Minibinder recognition of a DeoR/GlpR transcriptional regulator

The target is a bacterial transcriptional regulator of the DeoR/GlpR family, and the sequence used here may represent a single domain of it. Its site consists largely of strands, bordered by loops and parts of helices.

Target sequence: MSFAPEVTTIVVGGILRRRTSSLVDMLSPDMLRRLHIDVAFLSCRGFTFANGMMESDLREAQLKRAMAMAAQRTVALIDTSKFGQPYTASSLLPEEVDELITGDELAPDARAQLQELGIETEYV

Starting binder, 66 residues: MSSSKKGEKKILVFFDDFDPNALELFIKFLSKRKKGKKGVPEELSDEEIEEILRLAKKALKERKKN

Predicted starting complex, target first:
């Protein structure tokens, strides 16, 4: 009864935080290094092709980097308005992003640059 | 029985970090990927995708409530 193959979801924020509060409340770089994450879905404040995913402050960038480093695969959620928008610190360089999800209105030249970087991209 | 549960996947989603635009992208992505046809994660079951989608939609509603 209790044994069944399942995907364990670690969701921070919203409802699921209540079910894993000890892990959520202890999201630090040190704690994240002890976890094995199969996939991490991350966002950012801005994205540039030179510096990748960028955040408003260094601590936020370091936390997101620790999340990505704990995961076997990182999927970035980057809407079109964030392209070309630099911020204070990089969390992930472009080559460290495994998959990128963005709007299908992304301009052709930006699409071409994503392809040149080899970033697997999904347009929704 | 020693180790991890067979088939267990650990997905990290940090909803507090997602602005409404990121949440909308995530919802669109999951809605079109009920069976990992393309992108990550292709190993998620339909049930797991539906649960994550439900949570993402709830988070979006909370962001829209002033």
């Amino acid at each position: 009864m209790s044994f069944a193959p399942e995907v364990t979801t670690i969701v921070v924020g919203g409802i699921l935080r209540r079910r894993t509060s000890s892990l959520v409340d202890m999201l630090s770089p040190d704690m994240l290094r002890r976890l094995h994450i199969d996939v991490a879905f991350l966002s950012c404040r801005g994205f540039t092709f030179a510096n990748g995913m960028m955040e408003s402050d260094l601590r936020e960038a370091q936390l997101k980097r620790a999340m990505a480093m704990a995961a076997q695969r990182t999927v970035a959620l980057i809407d079109t308005s964030k392209f070309g928008q630099p911020y204070t610190a990089s969390s992930l360089l472009p080559e460290e992003v495994d998959e990128l999800i963005t709007g299908d209105e992304l301009a052709p030249d930006a699409r071409a640059q994503l392809q040149e970087l080899g970033i697997e991209t999904e347009y929704v | 029985m020693s180790s991890s549960k067979k088939g267990e996947k650990k997905i990290l989603v940090f909803f507090d970090d997602f602005d409404p635009n990121a949440l909308e992208l995530f919802i669109k992505f999951l809605s079109k990927r009920k069976k990992g046809k393309k992108g990550v994660p292709e190993e998620l079951s339909d049930e797991e995708i539906e649960e994550i989608l439900r949570l993402a939609k709830k988070a979006l509603k909370e962001r829209k409530k002033n």

The binder's strand, K9 to V13, pairs with target backbone at T8 to V12 and D38 to F41. The following loop reaches target S43, K64 and K82, and the first helix lies over target F41, L77 and I101. All structures are computed, and every effect on binding is a judgment from a model's assessment of the interface, with nothing measured. Each variant is made from and compared with the baseline, the best design so far. Substitutions are always in the binder, and target residues are labelled as such.

1. V13A+L25I+E51A is predicted to leave binding about the same. A13 gives up valine's contact with target F41 but retains the backbone hydrogen bonds to target I10 and V12. In the first helix, I25 still lies against target L77, I78 and D79, exchanging target T102 for V124. Position 51 is off the interface. Preserved strand pairing and a similar aliphatic side chain may explain the tolerance. The baseline stays.

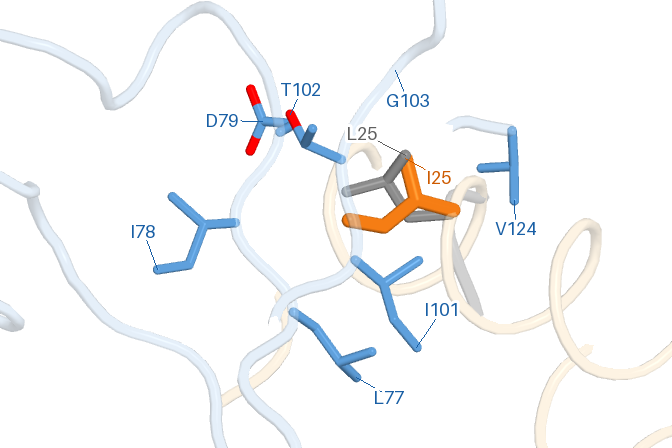
L25I beside target L77, I78, D79 and V124, with the old side chain gray, the new one orange and target residues blue. Here and below, any dashes link polar atoms that lie close in one sampled model; the description keeps to bonds found in a majority of the models.

2. K10F+V13L+A22L is predicted to weaken binding and is set aside. F10 remains against target H36 and I37 but loses the backbone bond to target V39. L13 touches target F41 without valine's strand pairing, while L22 gains contact with target L77. The binder's F18 also loses target F41 and L42. The added hydrophobic bulk apparently fails to repay the lost backbone bonds.

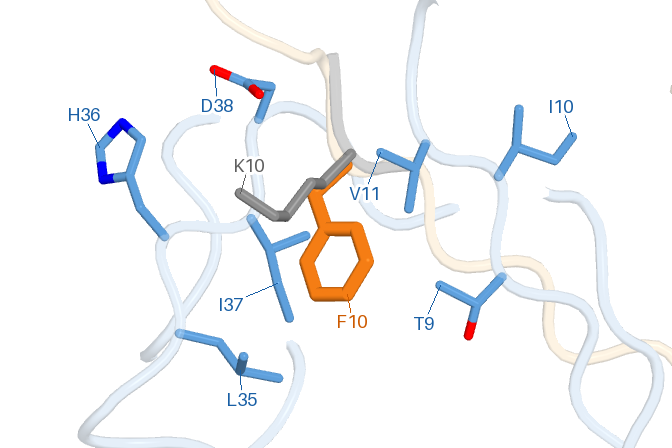
K10F with target H36, I37 and D38.

3. With L12I+F26M+E48D, predicted binding is essentially unchanged, and the baseline stands. L12 had hydrogen-bonded to target V39 and F41 and nestled against target I10, A40 and M67; the β-branched I12 only grazes the site. M26 preserves phenylalanine's contacts with target F41 and L77, and position 48 stays clear. The binder shifts, bringing its L44 against target V39 and F41, which may offset the loss.

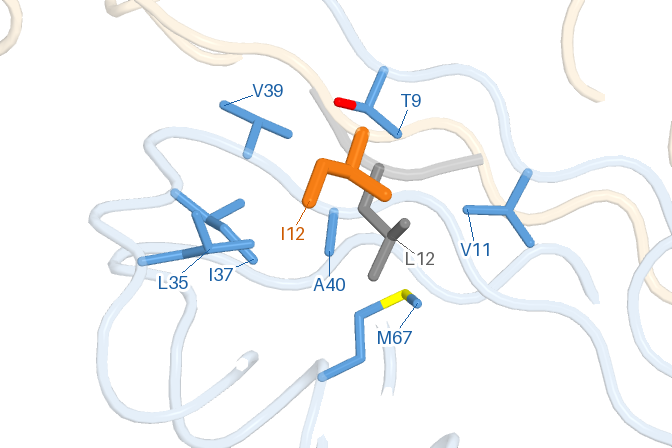
L12I among target V39, A40 and M67.

4. Weaker binding is predicted for A22F+K38R+E48F, which is dropped. In place of a scarcely engaged alanine, F22 meets target S43 and L77 and hydrogen-bonds to target D79. F48 reaches target T9, while R38 has no stable partner. However, the binder moves, breaking backbone bonds from K10 to target V39 and from D17 to target S43. Both bonds also vanish in variant 2, so a large residue at 22 may displace its neighbours.

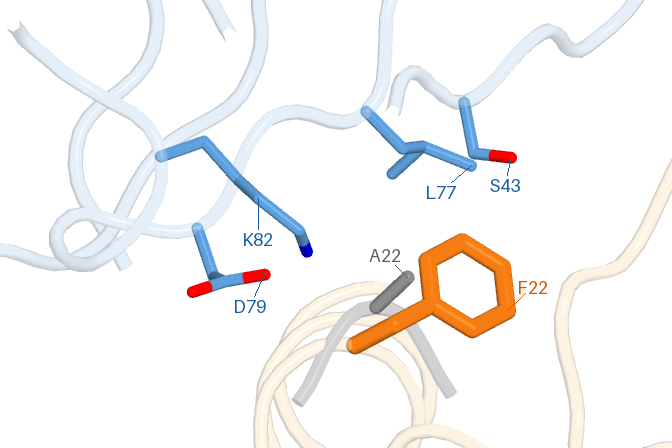
A22F near target S43, L77 and D79.

5. L12I+D17E+L25K also weakens predicted binding and is not kept. I12 again loses its strand pairing as the binder shifts. E17, one methylene longer than aspartate, forfeits the hydrogen bonds to target S43 and the salt bridge to target K64. K25 forms salt bridges with target D79 and E105 but leaves target L77 and I78. Since variant 3 tolerates L12I, the other substitutions are the likelier causes, alone or together with it.

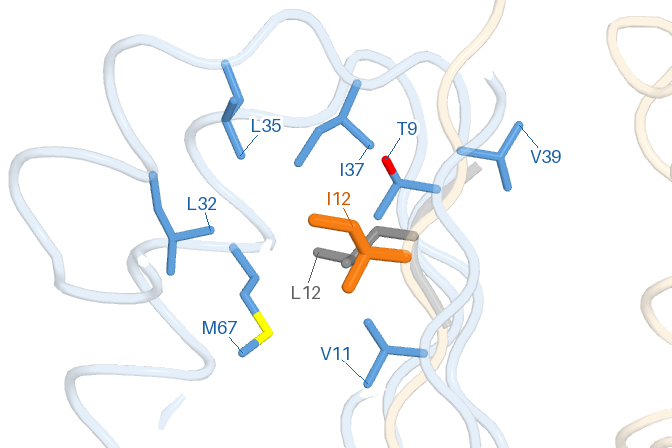
L12I with target I37, V39 and M67.

6. F14Y+F15Q+D19M is predicted to weaken binding, so the baseline remains. In the loop after the strand, Y14 hydrogen-bonds to target E60 and F41 but leaves target V12 and L27. Q15 loses phenylalanine's contact with target V11 and backbone bond to target V12. M19 trades a salt bridge with target K82 for nonpolar contact. The binder repositions, and D17 parts from target K64, suggesting a broad disturbance of the loop.

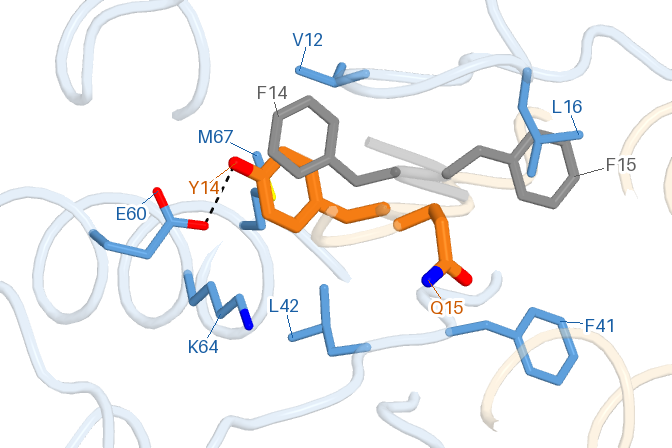
F14Y and F15Q near target V12, E60, K64 and M67.

7. E8L+K10I+L12M makes no appreciable difference to predicted binding and is not adopted. L8 finds target V11, where glutamate had only brushed target D38. I10 of the binder loses target H36 but keeps the backbone bonds to target D38 and V39, so lysine's charge seems dispensable. The unbranched M12 reaches target I37 and M67 and preserves the pairing that isoleucine lost.

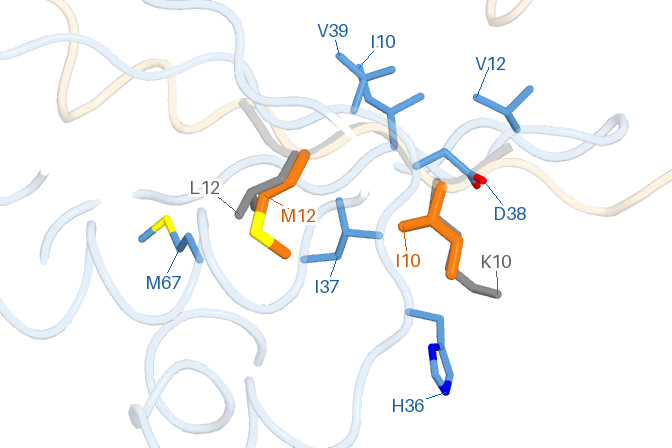
L12M and K10I with target I37, D38, V39 and M67.

8. For K6N+L12M+F26M, predicted binding again holds level, and the baseline is retained. Position 6 has no lasting contact in either form. M12 keeps its backbone bonds and fits among target L32, I37, A40 and M67, while M26 covers target F41 and L77 as phenylalanine did. A flexible hydrophobic side chain appears adequate at both positions.

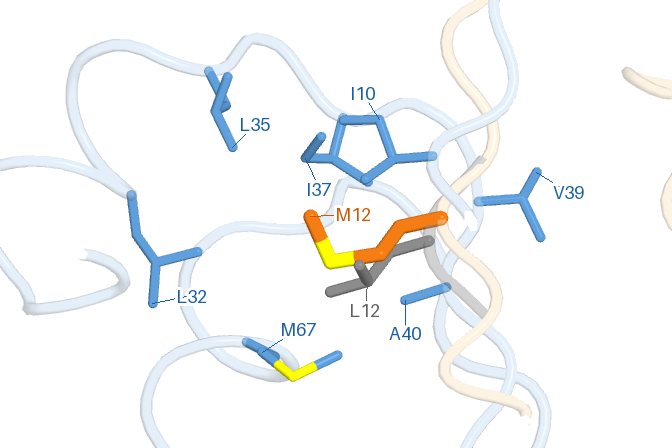
L12M among target L32, I37, A40 and M67.

9. K9R+F29T+K58R is predicted neither to strengthen nor to weaken binding, and is left behind. R9 stays beside target D38 and adds a backbone bond to target V12. The smaller T29 keeps target I101 but relinquishes target F41 and E122, and position 58 remains away from the target. Either the helix can spare this ring, or gains such as K28's new hydrogen bond to target V124 compensate.

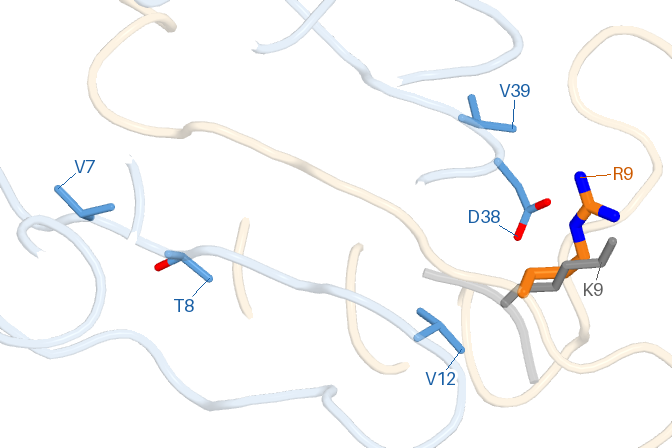
K9R with target V12 and D38.

10. F14P+V40P+L55M is predicted to strengthen binding and becomes the baseline. P14 keeps contact with target M67 and exchanges target V12 and L27 for L42. P40 comes only lightly against target R73 and E99, and M55 has no stable contact. Along the first helix, K32 gains a hydrogen bond to the backbone of target Y123, and R33 a salt bridge to target E99. Proline restricts the backbone and may hold the loops in a suitable shape, though no substitution is tested alone.

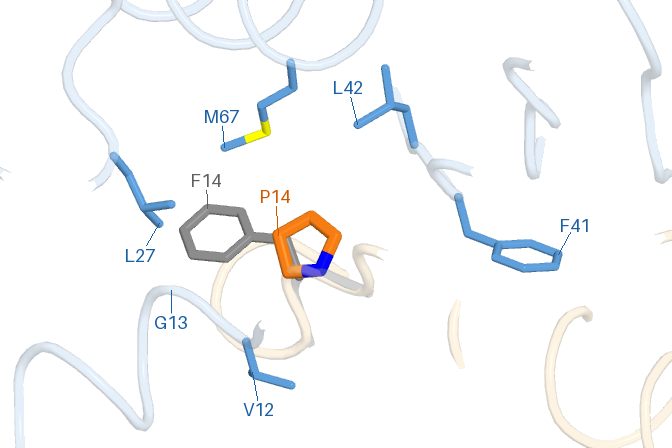
F14P with target V12, L27, L42 and M67.

11. I11R+D17Q+L44K leaves predicted binding much as it was and is not carried forward. R11 loses isoleucine's contact with target F41 but makes a backbone bond to target I10. Q17 gives up the salt bridge to target K64 yet still bonds to target S43, through backbone. Neither residue at 44 engages the target. The salt bridge thus seems expendable in this setting.

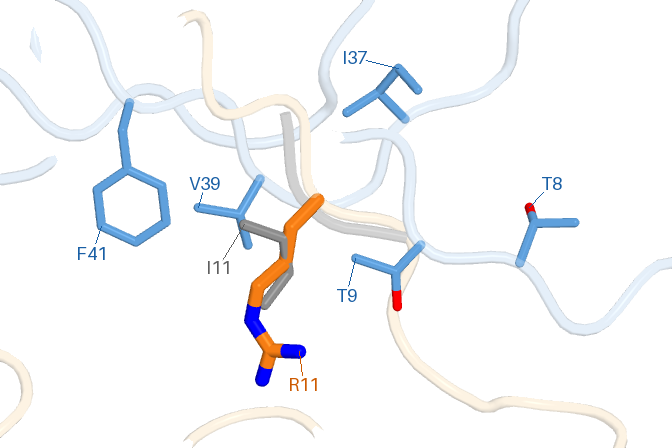
I11R near target V39 and F41.

12. No real change in binding is predicted for E8M+R33H+P40N, and the baseline holds. Position 8 stays peripheral. H33 replaces arginine's salt bridges to target E99 and E122 with a hydrogen bond to the latter, while the binder's E42 picks up a salt bridge with target R73. N40 loses proline's faint contacts, which hints that P40 is not essential to the gain in variant 10.

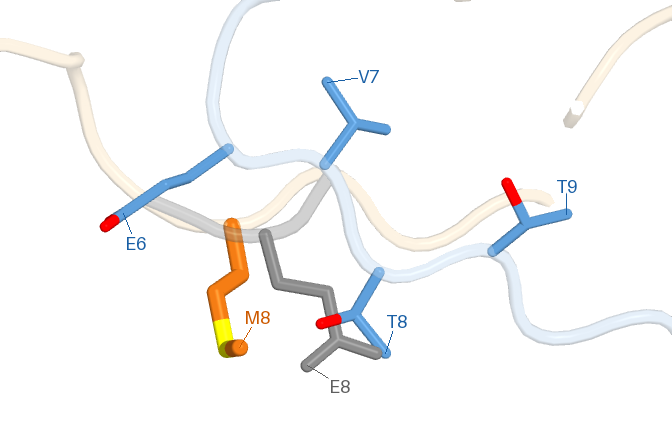
E8M beside target E6, V7 and T8.

13. F26D+K32R+M55L is predicted to weaken binding greatly and is rejected. The model cannot place this binder reliably, so its new contacts are unknown. F26 had covered target F41 and L77, and K32 had met target Y123 and V124; M55L merely restores the starting residue. Methionine is tolerated at 26, so putting a carboxylate against that hydrophobic surface is a plausible cause, although K32R cannot be cleared.

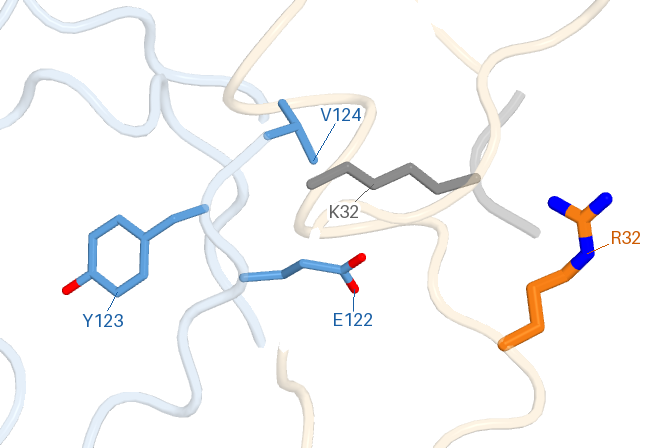
K32R near target E122, Y123 and V124, with the variant laid onto the earlier design's pose.

14. I11A+L25F+E51Y weakens predicted binding and is discarded. A11 no longer holds target F41. F25 lies toward target G103 and V124, losing leucine's contacts with target L77 and I78, and Y51 only skims target L16. Lysine at 25 loses the same pair whereas isoleucine keeps it, which suggests that this spot suits a medium-sized aliphatic residue.

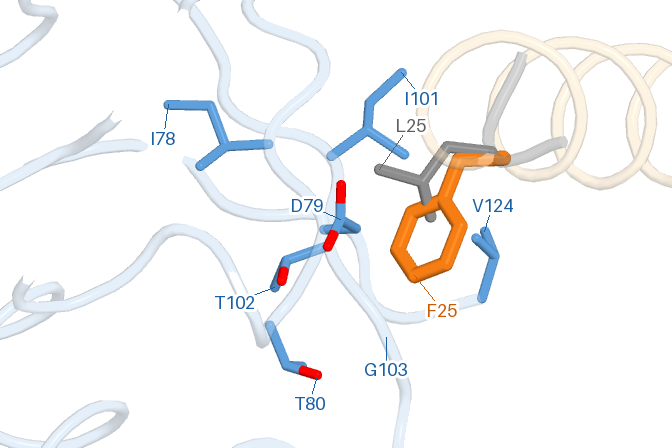
L25F with target I78, D79, T102, G103 and V124.

15. The prediction for E8D+I11R+M55F is weaker binding, leaving the baseline in place. None of the new residues makes a persistent contact, so position 11 loses target F41. The binder shifts, and its K9 and K10 detach from target D38. Because variant 11 tolerates I11R, arginine alone is an unlikely explanation, and the contacts do not reveal what triggers the movement.

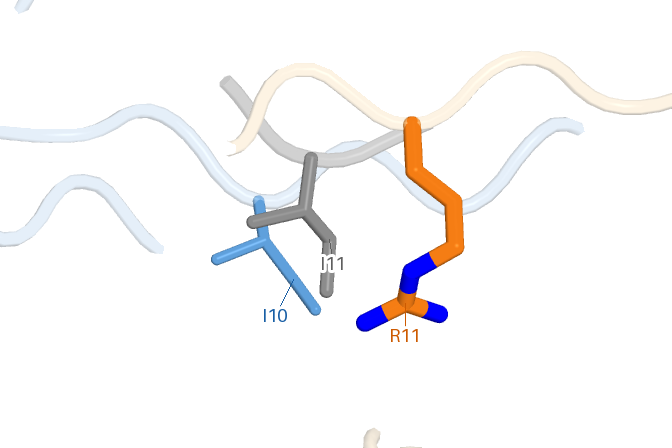
I11R near target I10, with the old binder laid onto the new pose.

16. I11F+V13Y+F15W is predicted to weaken binding and is not retained. F11 bonds to the backbone of target I10 and moves its contact from target F41 to V39. Y13 rests against target V11 and F41, where valine had been only loosely engaged, and W15 remains as marginal as the phenylalanine it replaces. Several enlarged side chains may crowd the strand, but the contacts offer no clear explanation.

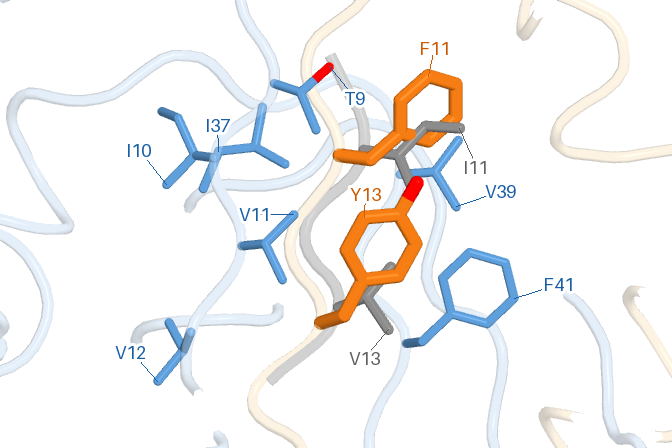
I11F and V13Y with target I10, V11, V39 and F41.

17. I11Y+P41M+L44M is predicted to strengthen binding, and all three substitutions enter the baseline. Y11 keeps target F41 while adding contact with target V39 and a backbone bond to target I10. M41 leaves proline's partners, target V39 and F41, for target V75, E99 and I101. M44 reaches target F41, where leucine had no stable contact. The wider hydrophobic coverage probably outweighs the lost salt bridge from R33 to target E99, though the credit cannot be divided.

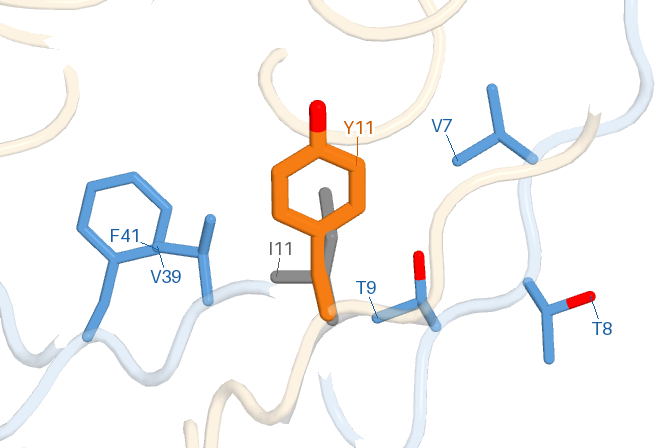
I11Y with target V39 and F41.

18. Much weaker binding is predicted for G7N+V13P+K32R, which is rejected. Position 7 stays off the target. P13 loses valine's contact with target F41, the binder moves, and K10 loses its backbone bonds to target D38. Proline lacks an amide hydrogen and probably disrupts the strand. R32 keeps target V124 and adds a hydrogen bond to target Y123, yet it appears in both severely weakened variants and remains suspect.

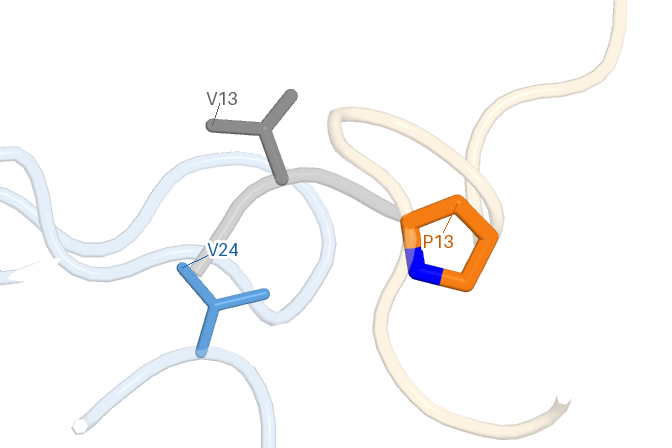
V13P near target V24, with the old binder laid onto the new pose.

The best design is variant 17, which carries I11Y+F14P+V40P+P41M+L44M+L55M. It is predicted to bind far more strongly than the starting binder, and its interface is modelled with confidence.

Final sequence: MSSSKKGEKKYLVPFDDFDPNALELFIKFLSKRKKGKKGPMEEMSDEEIEEILRMAKKALKERKKN

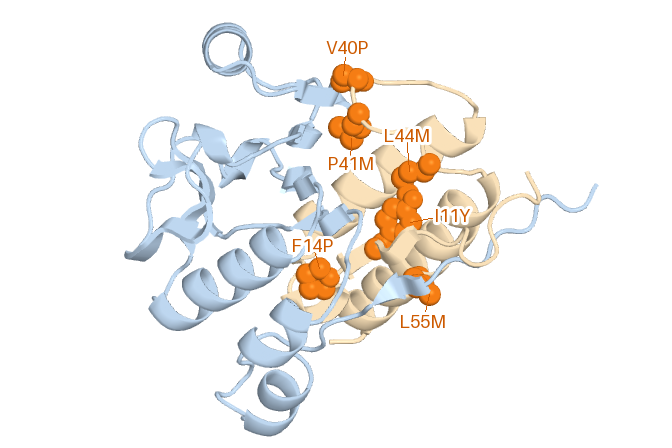
The whole final complex, with the target pale blue, the binder pale orange and side chains that differ from the start as orange spheres.

For this target, the predictions favor a binder strand paired through positions 10 to 12 with target I10, D38, V39 and F41. They favor leucine or methionine at 12, toward target M67, a small residue such as valine or alanine at 13, and proline just beyond the strand at 14. In the loop, D17 and D19 complement target K64 and K82, although glutamine is tolerated at 17.

The predictions also favor broad hydrophobic coverage of target F41, L77 and I101. The best design supplies it with Y11, F18, F29, M41 and M44, together with positions 25 and 26, which accept leucine or isoleucine and phenylalanine or methionine, respectively. Substitutions at 6, 38, 48, 51 and 58 offer no evident gain.

The changes to avoid, with the caution that each was tested only in combination, are aspartate at 26, proline or bulk at 13, bulk at 22, lysine or phenylalanine at 25, and possibly arginine at 32. New side-chain contacts seldom appear to repay a disturbance of the strand pairing or the hydrophobic patch.